The binder covers an exposed strand edge on a host attachment protein from the PVC group of bacteria, along with the neighbouring strand and parts of the nearby helices and loops. It is a 67-residue minibinder that lays its third strand along that edge and its helix across the adjoining face. All structures and binding effects here are computed rather than measured, and may be mistaken.

Target sequence: MLTVDWILIADRSRAILFHALPHGLRPYPALASFVHAEGRMSPQERDSDVSGRIQHPGGARSTIEPHEDRKHVEARKFARQLVETLGRDRQNGRFDRLVVAAPPAFLGVLRETWTPLLRERIAAEVAEDLLPLPEKELQTRLSGLVASVKERTPAS

Starting binder sequence: MSEDTIRVRVNLRSRETGEVYAFDFTVPSSMSPIEVMDEAEREVARFAKANGIAIVEQSVEFVPVEE

Each round alters the running best, initially the starting design, and is compared with it. Substitutions are always in the binder.

Round 1 makes Q58->I in the third strand. Q58 pairs backbone to backbone with target V35, rests against that residue and also has a backbone hydrogen bond to target Q81. Where Q58->I is made, the binder's predicted affinity drops steeply. No reliable bound arrangement emerges. Isoleucine normally suits a strand, so this design may depend on the polar glutamine, though the cause is uncertain.

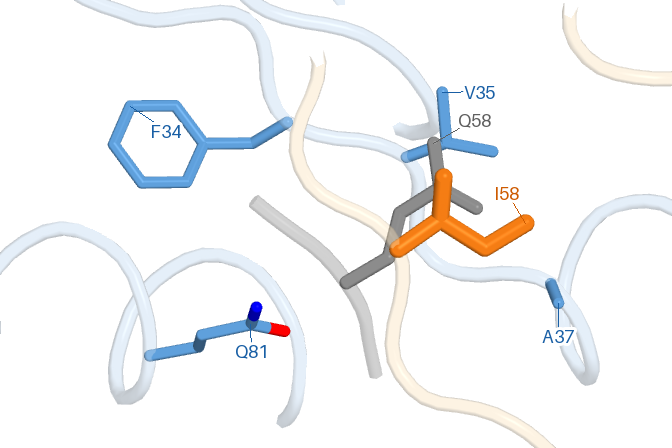
Q58->I near target F34, V35, A37 and Q81, with the old side chain gray, the new one orange and target residues blue. Dashes in these pictures mark polar contacts in a single prediction; the text counts only contacts that most of the models share.

Round 2 tries M37->R in the helix, where methionine lies across target R14, I16, S33 and V35. Predicted affinity following M37->R, with the running best as reference, decreases sharply. The complex cannot be placed with confidence. Arginine would bring a positive charge to a partly hydrophobic patch beside target R14, a probable mismatch.

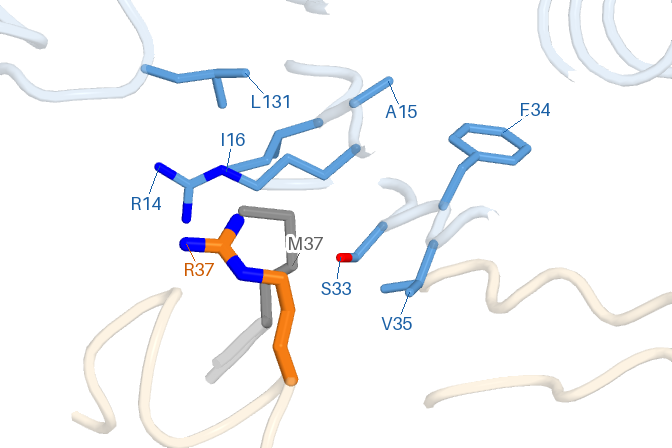
M37->R with target R14, I16, S33 and V35 among the residues drawn.

Round 3 makes P33->A early in the helix, where proline touches target F18 and A30. In the P33->A variant, modelled recognition of the target is intact. Alanine meets target I16 and F18, and binder R15 no longer sits near the like charge of target K77. A small nonpolar residue seems sufficient, but without a gain the proline stays.

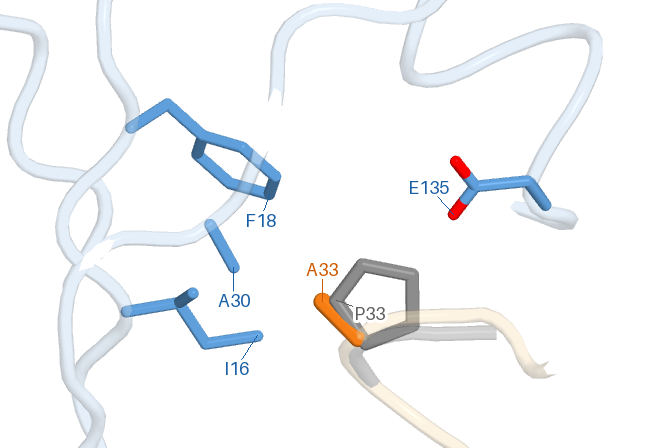
P33->A beside target I16, F18, A30 and E135.

Round 4 tests E41->L. This helix glutamate leans on target V35 and forms a salt bridge with target R40. Due to E41->L, the predicted interaction is severely undermined. No dependable pose is found. Leucine could offer nonpolar contact to the valine but cannot pair with the arginine, which suggests that the charge matters.

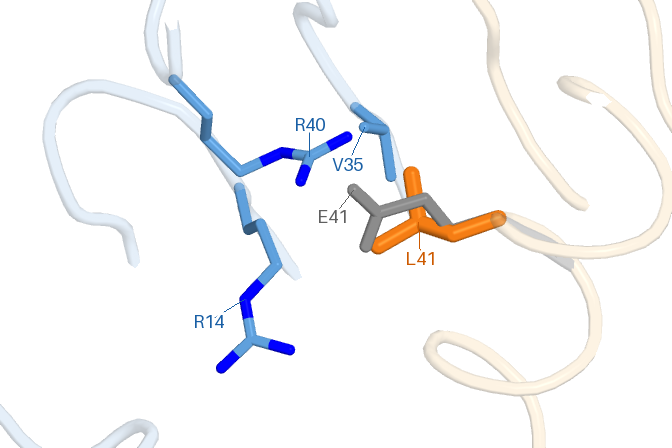
E41->L, laid onto the earlier design's pose, near target R14, V35 and R40.

Round 5 combines S59->E + F62->L + V65->S. In the third strand, S59 touches target F34, while F62 spans target A30 to S33 and pairs with the backbone of L31. Binder V65, in a loop, has no lasting contact. Where these substitutions are made, computed affinity falls a long way. The binding mode becomes uncertain. A charge beside target F34 or the loss of the ring at binder position 62 could be responsible, but the effects cannot be separated.

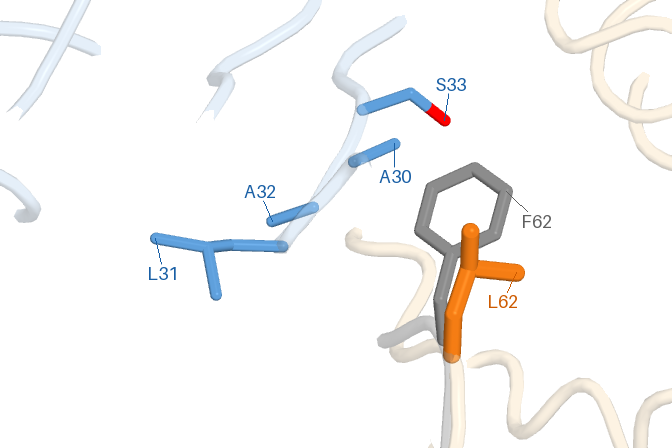
F62->L, laid onto the earlier design's pose, against target A30, L31, A32 and S33.

Round 6 makes S59->F alone, replacing the serine that touches target F34. Predicted affinity following S59->F is maintained. The ring reaches target A32 as well as F34, so there appears to be room for an aromatic residue, although the added contact brings no clear benefit. The starting design remains the running best.

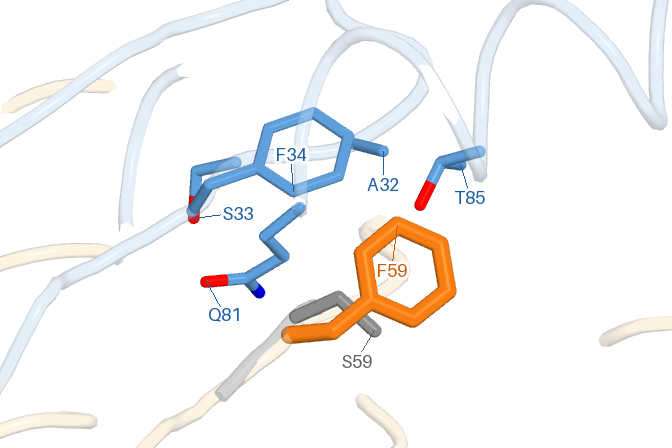
S59->F among target A32, S33, F34, Q81 and T85.

Round 7 tries V60->T, at a strand position whose backbone hydrogen-bonds to that of target S33. In the V60->T variant, predicted recognition is better, and it becomes the running best. Threonine keeps the same pairing and adds no new contact, so the contacts leave the gain unexplained. Its branched shape still favors a strand, and its hydroxyl may be more comfortable near the target serine.

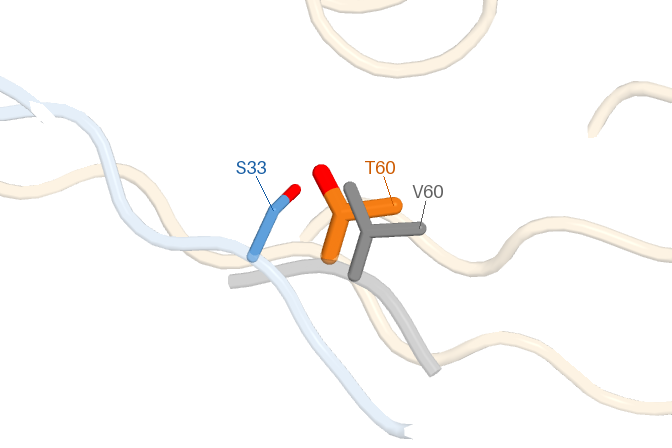
V60->T opposite target S33.

Round 8 makes E41->R, replacing the glutamate that contacts target V35 and bridges to target R40. Due to E41->R, the modelled interaction is badly weakened. There is no trustworthy pose to inspect. The substitution would turn an attractive pair into a repulsive one, and since neutral leucine also fares poorly, losing the acid is the likely common cause.

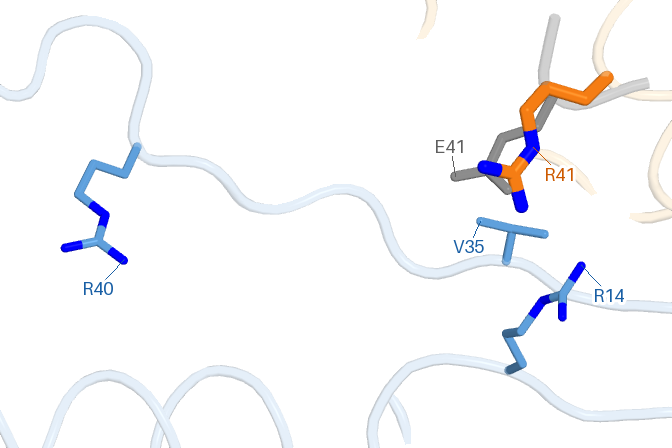
E41->R near target R14, V35 and R40.

Round 9 tests M37->F at the methionine covering target R14, I16, S33 and V35. Where M37->F is made, predicted affinity declines. The ring keeps target I16 and S33 but exchanges R14 and V35 for A30 and A32. Binder P33 loses target I16 and F18, and binder I34 also loses I16. The rigid bulk probably shifts the helix off its seat, so hydrophobicity alone seems insufficient.

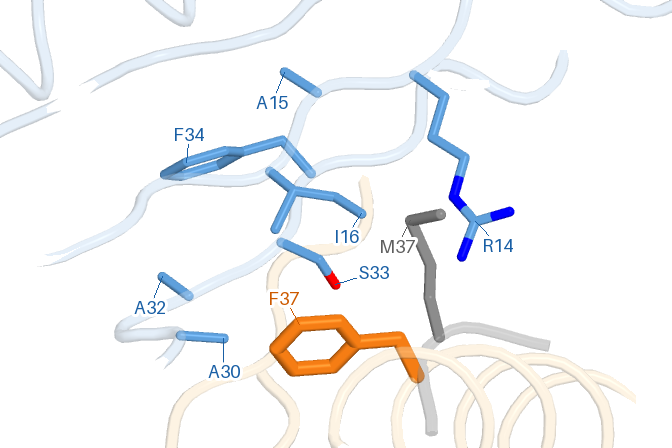
M37->F with target R14, I16, A30, A32 and S33 among the residues drawn.

Round 10 makes F62->Y, where phenylalanine lies along target A30 to S33 and pairs with the L31 backbone. Computed affinity following F62->Y increases, and tyrosine is carried forward alongside T60. It retains the pairing and the contacts with target A30 and L31, while those with A32 and S33 lapse. The gain is not evident from these contacts; a ring with a polar tip may suit the rim of the interface.

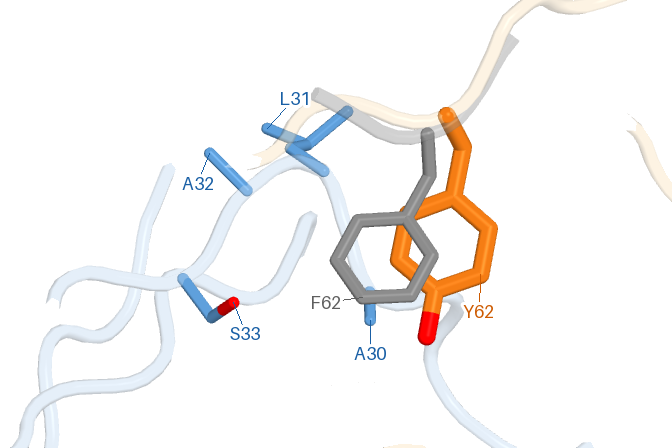
F62->Y alongside target A30, L31, A32 and S33.

Round 11 tries E57->Q in the third strand, where glutamate rests against target Q81. In the E57->Q variant, predicted recognition is poorer. Glutamine still touches the same residue, so contacts do not account for the loss. Because the side chains are similar in shape, the negative charge may be useful here.

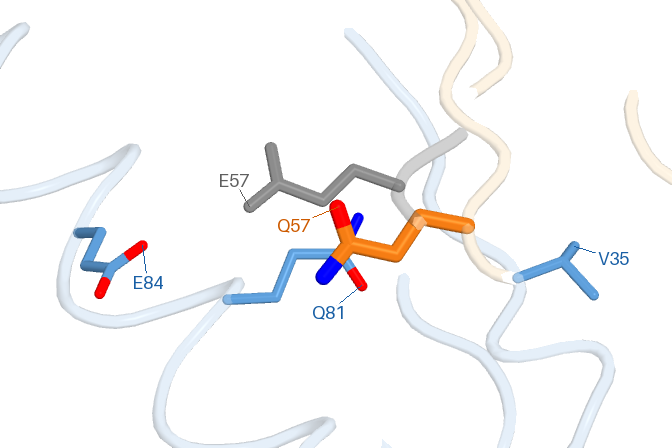
E57->Q near target V35, Q81 and E84.

Round 12 makes I55->V, at a loop residue with no consistent target contact. With I55->V, the modelled interaction is undisturbed. Valine grazes target A37, and binder V56 gains a backbone hydrogen bond to target H36. These peripheral additions seem to count for little, and I55 stays.

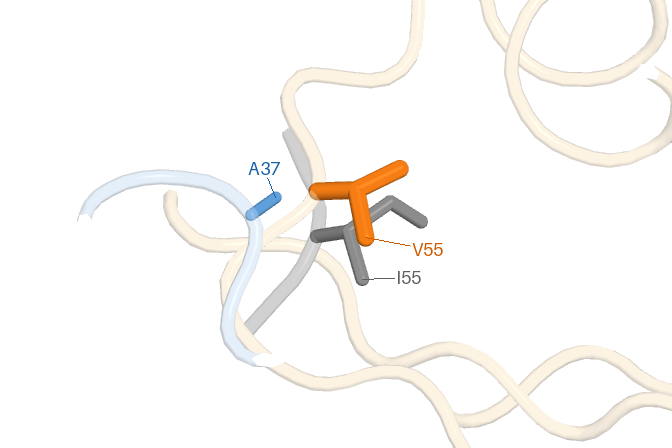
I55->V next to target A37.

Round 13 combines P33->K + E41->S + Y62->S. The proline now touches target I16, F18 and A30, the glutamate meets target V35 and R40, and the tyrosine lies against target A30 and L31. Where these substitutions are made, predicted affinity plunges. No convincing complex forms in the model. Losing the salt bridge fits the earlier results at binder position 41, but lysine on a hydrophobic patch and removal of the ring could also contribute.

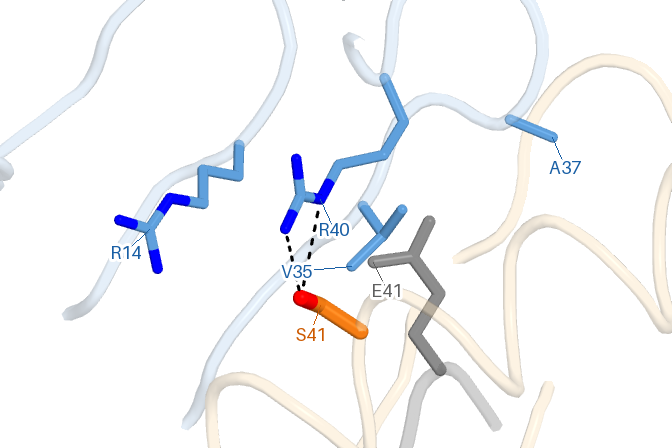
E41->S near target R14, V35, A37 and R40.

Round 14 brings L12->M + V56->S + S59->Y. Neither L12 in the first strand nor V56 in the third touches the target steadily, while S59 meets target F34. Predicted affinity following these substitutions increases, and all three enter the running best. M12 still makes no steady contact, S56 brushes target H36, A37 and E38, and Y59 reaches target A32, F34 and T85. The tyrosine's broader coverage may help, but phenylalanine there was neutral, and no single substitution can be credited.

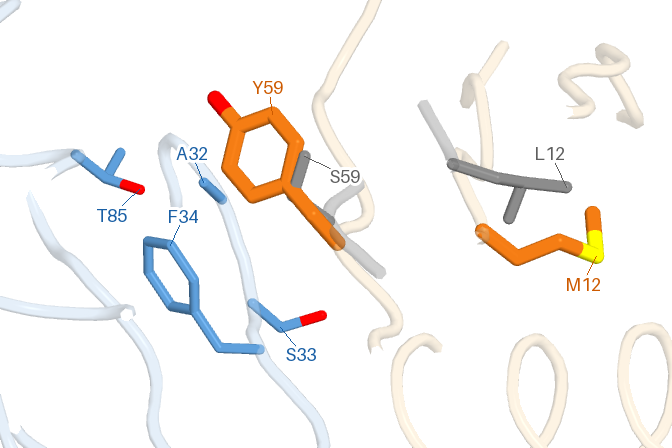
S59->Y and L12->M, with target A32, S33, F34 and T85.

Round 15 repeats P33->A in this newer background, where proline contacts target I16, F18 and A30. In the P33->A variant, computed recognition is again intact. Alanine keeps target I16 and F18, and binder Y62 picks up target A32. This supports the idea that either small nonpolar residue serves, and proline is retained.

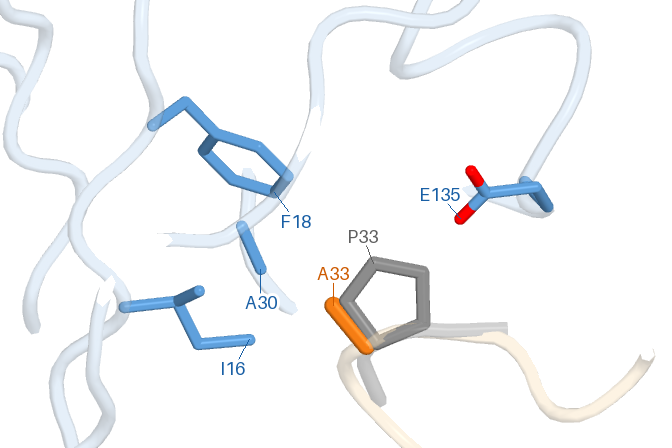
P33->A beside target I16, F18, A30 and E135.

Round 16 revisits Q58->I, replacing the glutamine that pairs with and leans on target V35 and has a backbone hydrogen bond to target Q81. Due to Q58->I, the predicted interaction is reinforced, and the variant becomes the running best. Isoleucine gives up the Q81 bond, keeps the strand pairing and nestles against target V35 and A37. The same substitution was very damaging in round 1, so its value depends on context. The intervening changes, mostly along this strand, may hold it well enough for nonpolar packing to outweigh the lost bond.

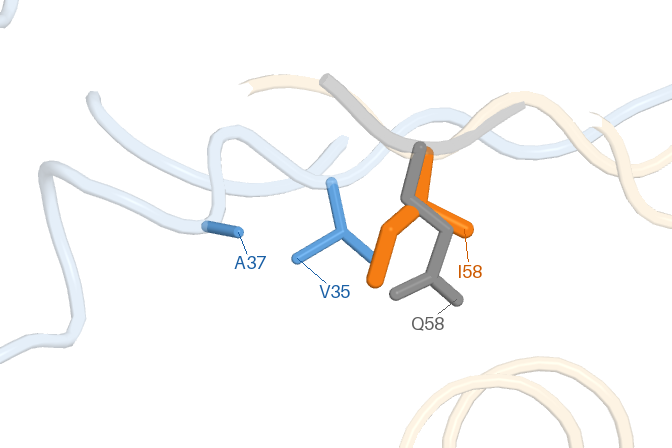
Q58->I against target V35 and A37.

Round 17 combines M37->L + I55->V + V63->E. The methionine covers target R14, I16, S33 and V35, I55 now skims target A37 and E38, and V63, in a loop, has no regular contact. Where these substitutions are made, predicted affinity falls sharply. The pose is no longer well defined. I55->V was harmless earlier and other replacements of M37 were harmful, which casts suspicion on leucine, but this round does not isolate it.

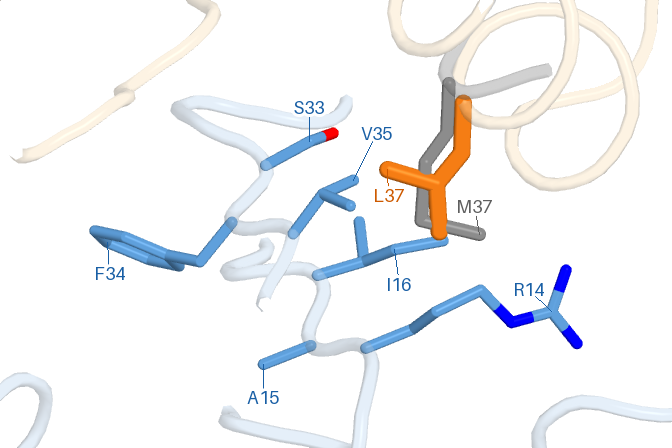
M37->L with target R14, I16, S33 and V35 among the residues drawn.

The best design overall is that of round 16, carrying L12->M + V56->S + Q58->I + S59->Y + V60->T + F62->Y. It is predicted to bind far better than the start, with a confidently modelled interface.

Final binder sequence: MSEDTIRVRVNMRSRETGEVYAFDFTVPSSMSPIEVMDEAEREVARFAKANGIAISEIYTEYVPVEE

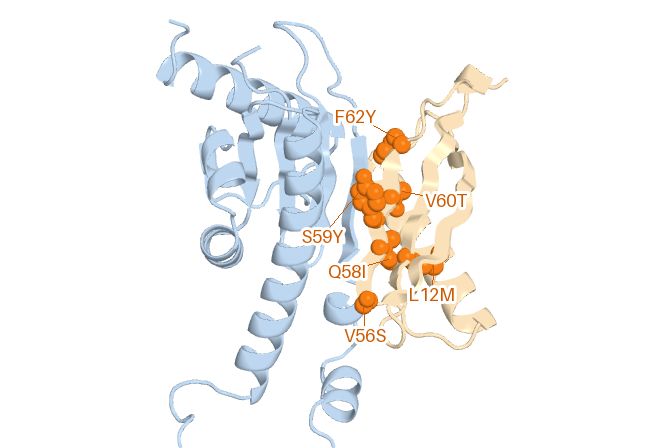
The whole final complex, with the target pale blue, the binder pale orange and side chains that differ from the start as orange spheres.

The predictions favor a binder that extends the target's sheet, with the backbones of binder positions 56, 58, 60 and 62 pairing with target A37, V35, S33 and L31 respectively. Along that strand they favor glutamate at 57, threonine at 60 and tyrosine at 62. Position 59 accepts an aromatic ring over target F34, and isoleucine at 58 helps only in the later background. The final model also has a salt bridge from binder R15 to target E38, whose contribution is untested.

On the binder's helix, the predictions favor a small nonpolar residue at 33 against target I16 and F18, flexible methionine at 37 across target R14, I16, S33 and V35, and glutamate at 41 facing target R40. They argue against a positive charge or a bulky ring at 37, neutralizing or reversing the charge at 41, and replacing the acid at 57 with its amide. Removing the ring at 62 also looks risky, though it was tried only alongside other substitutions.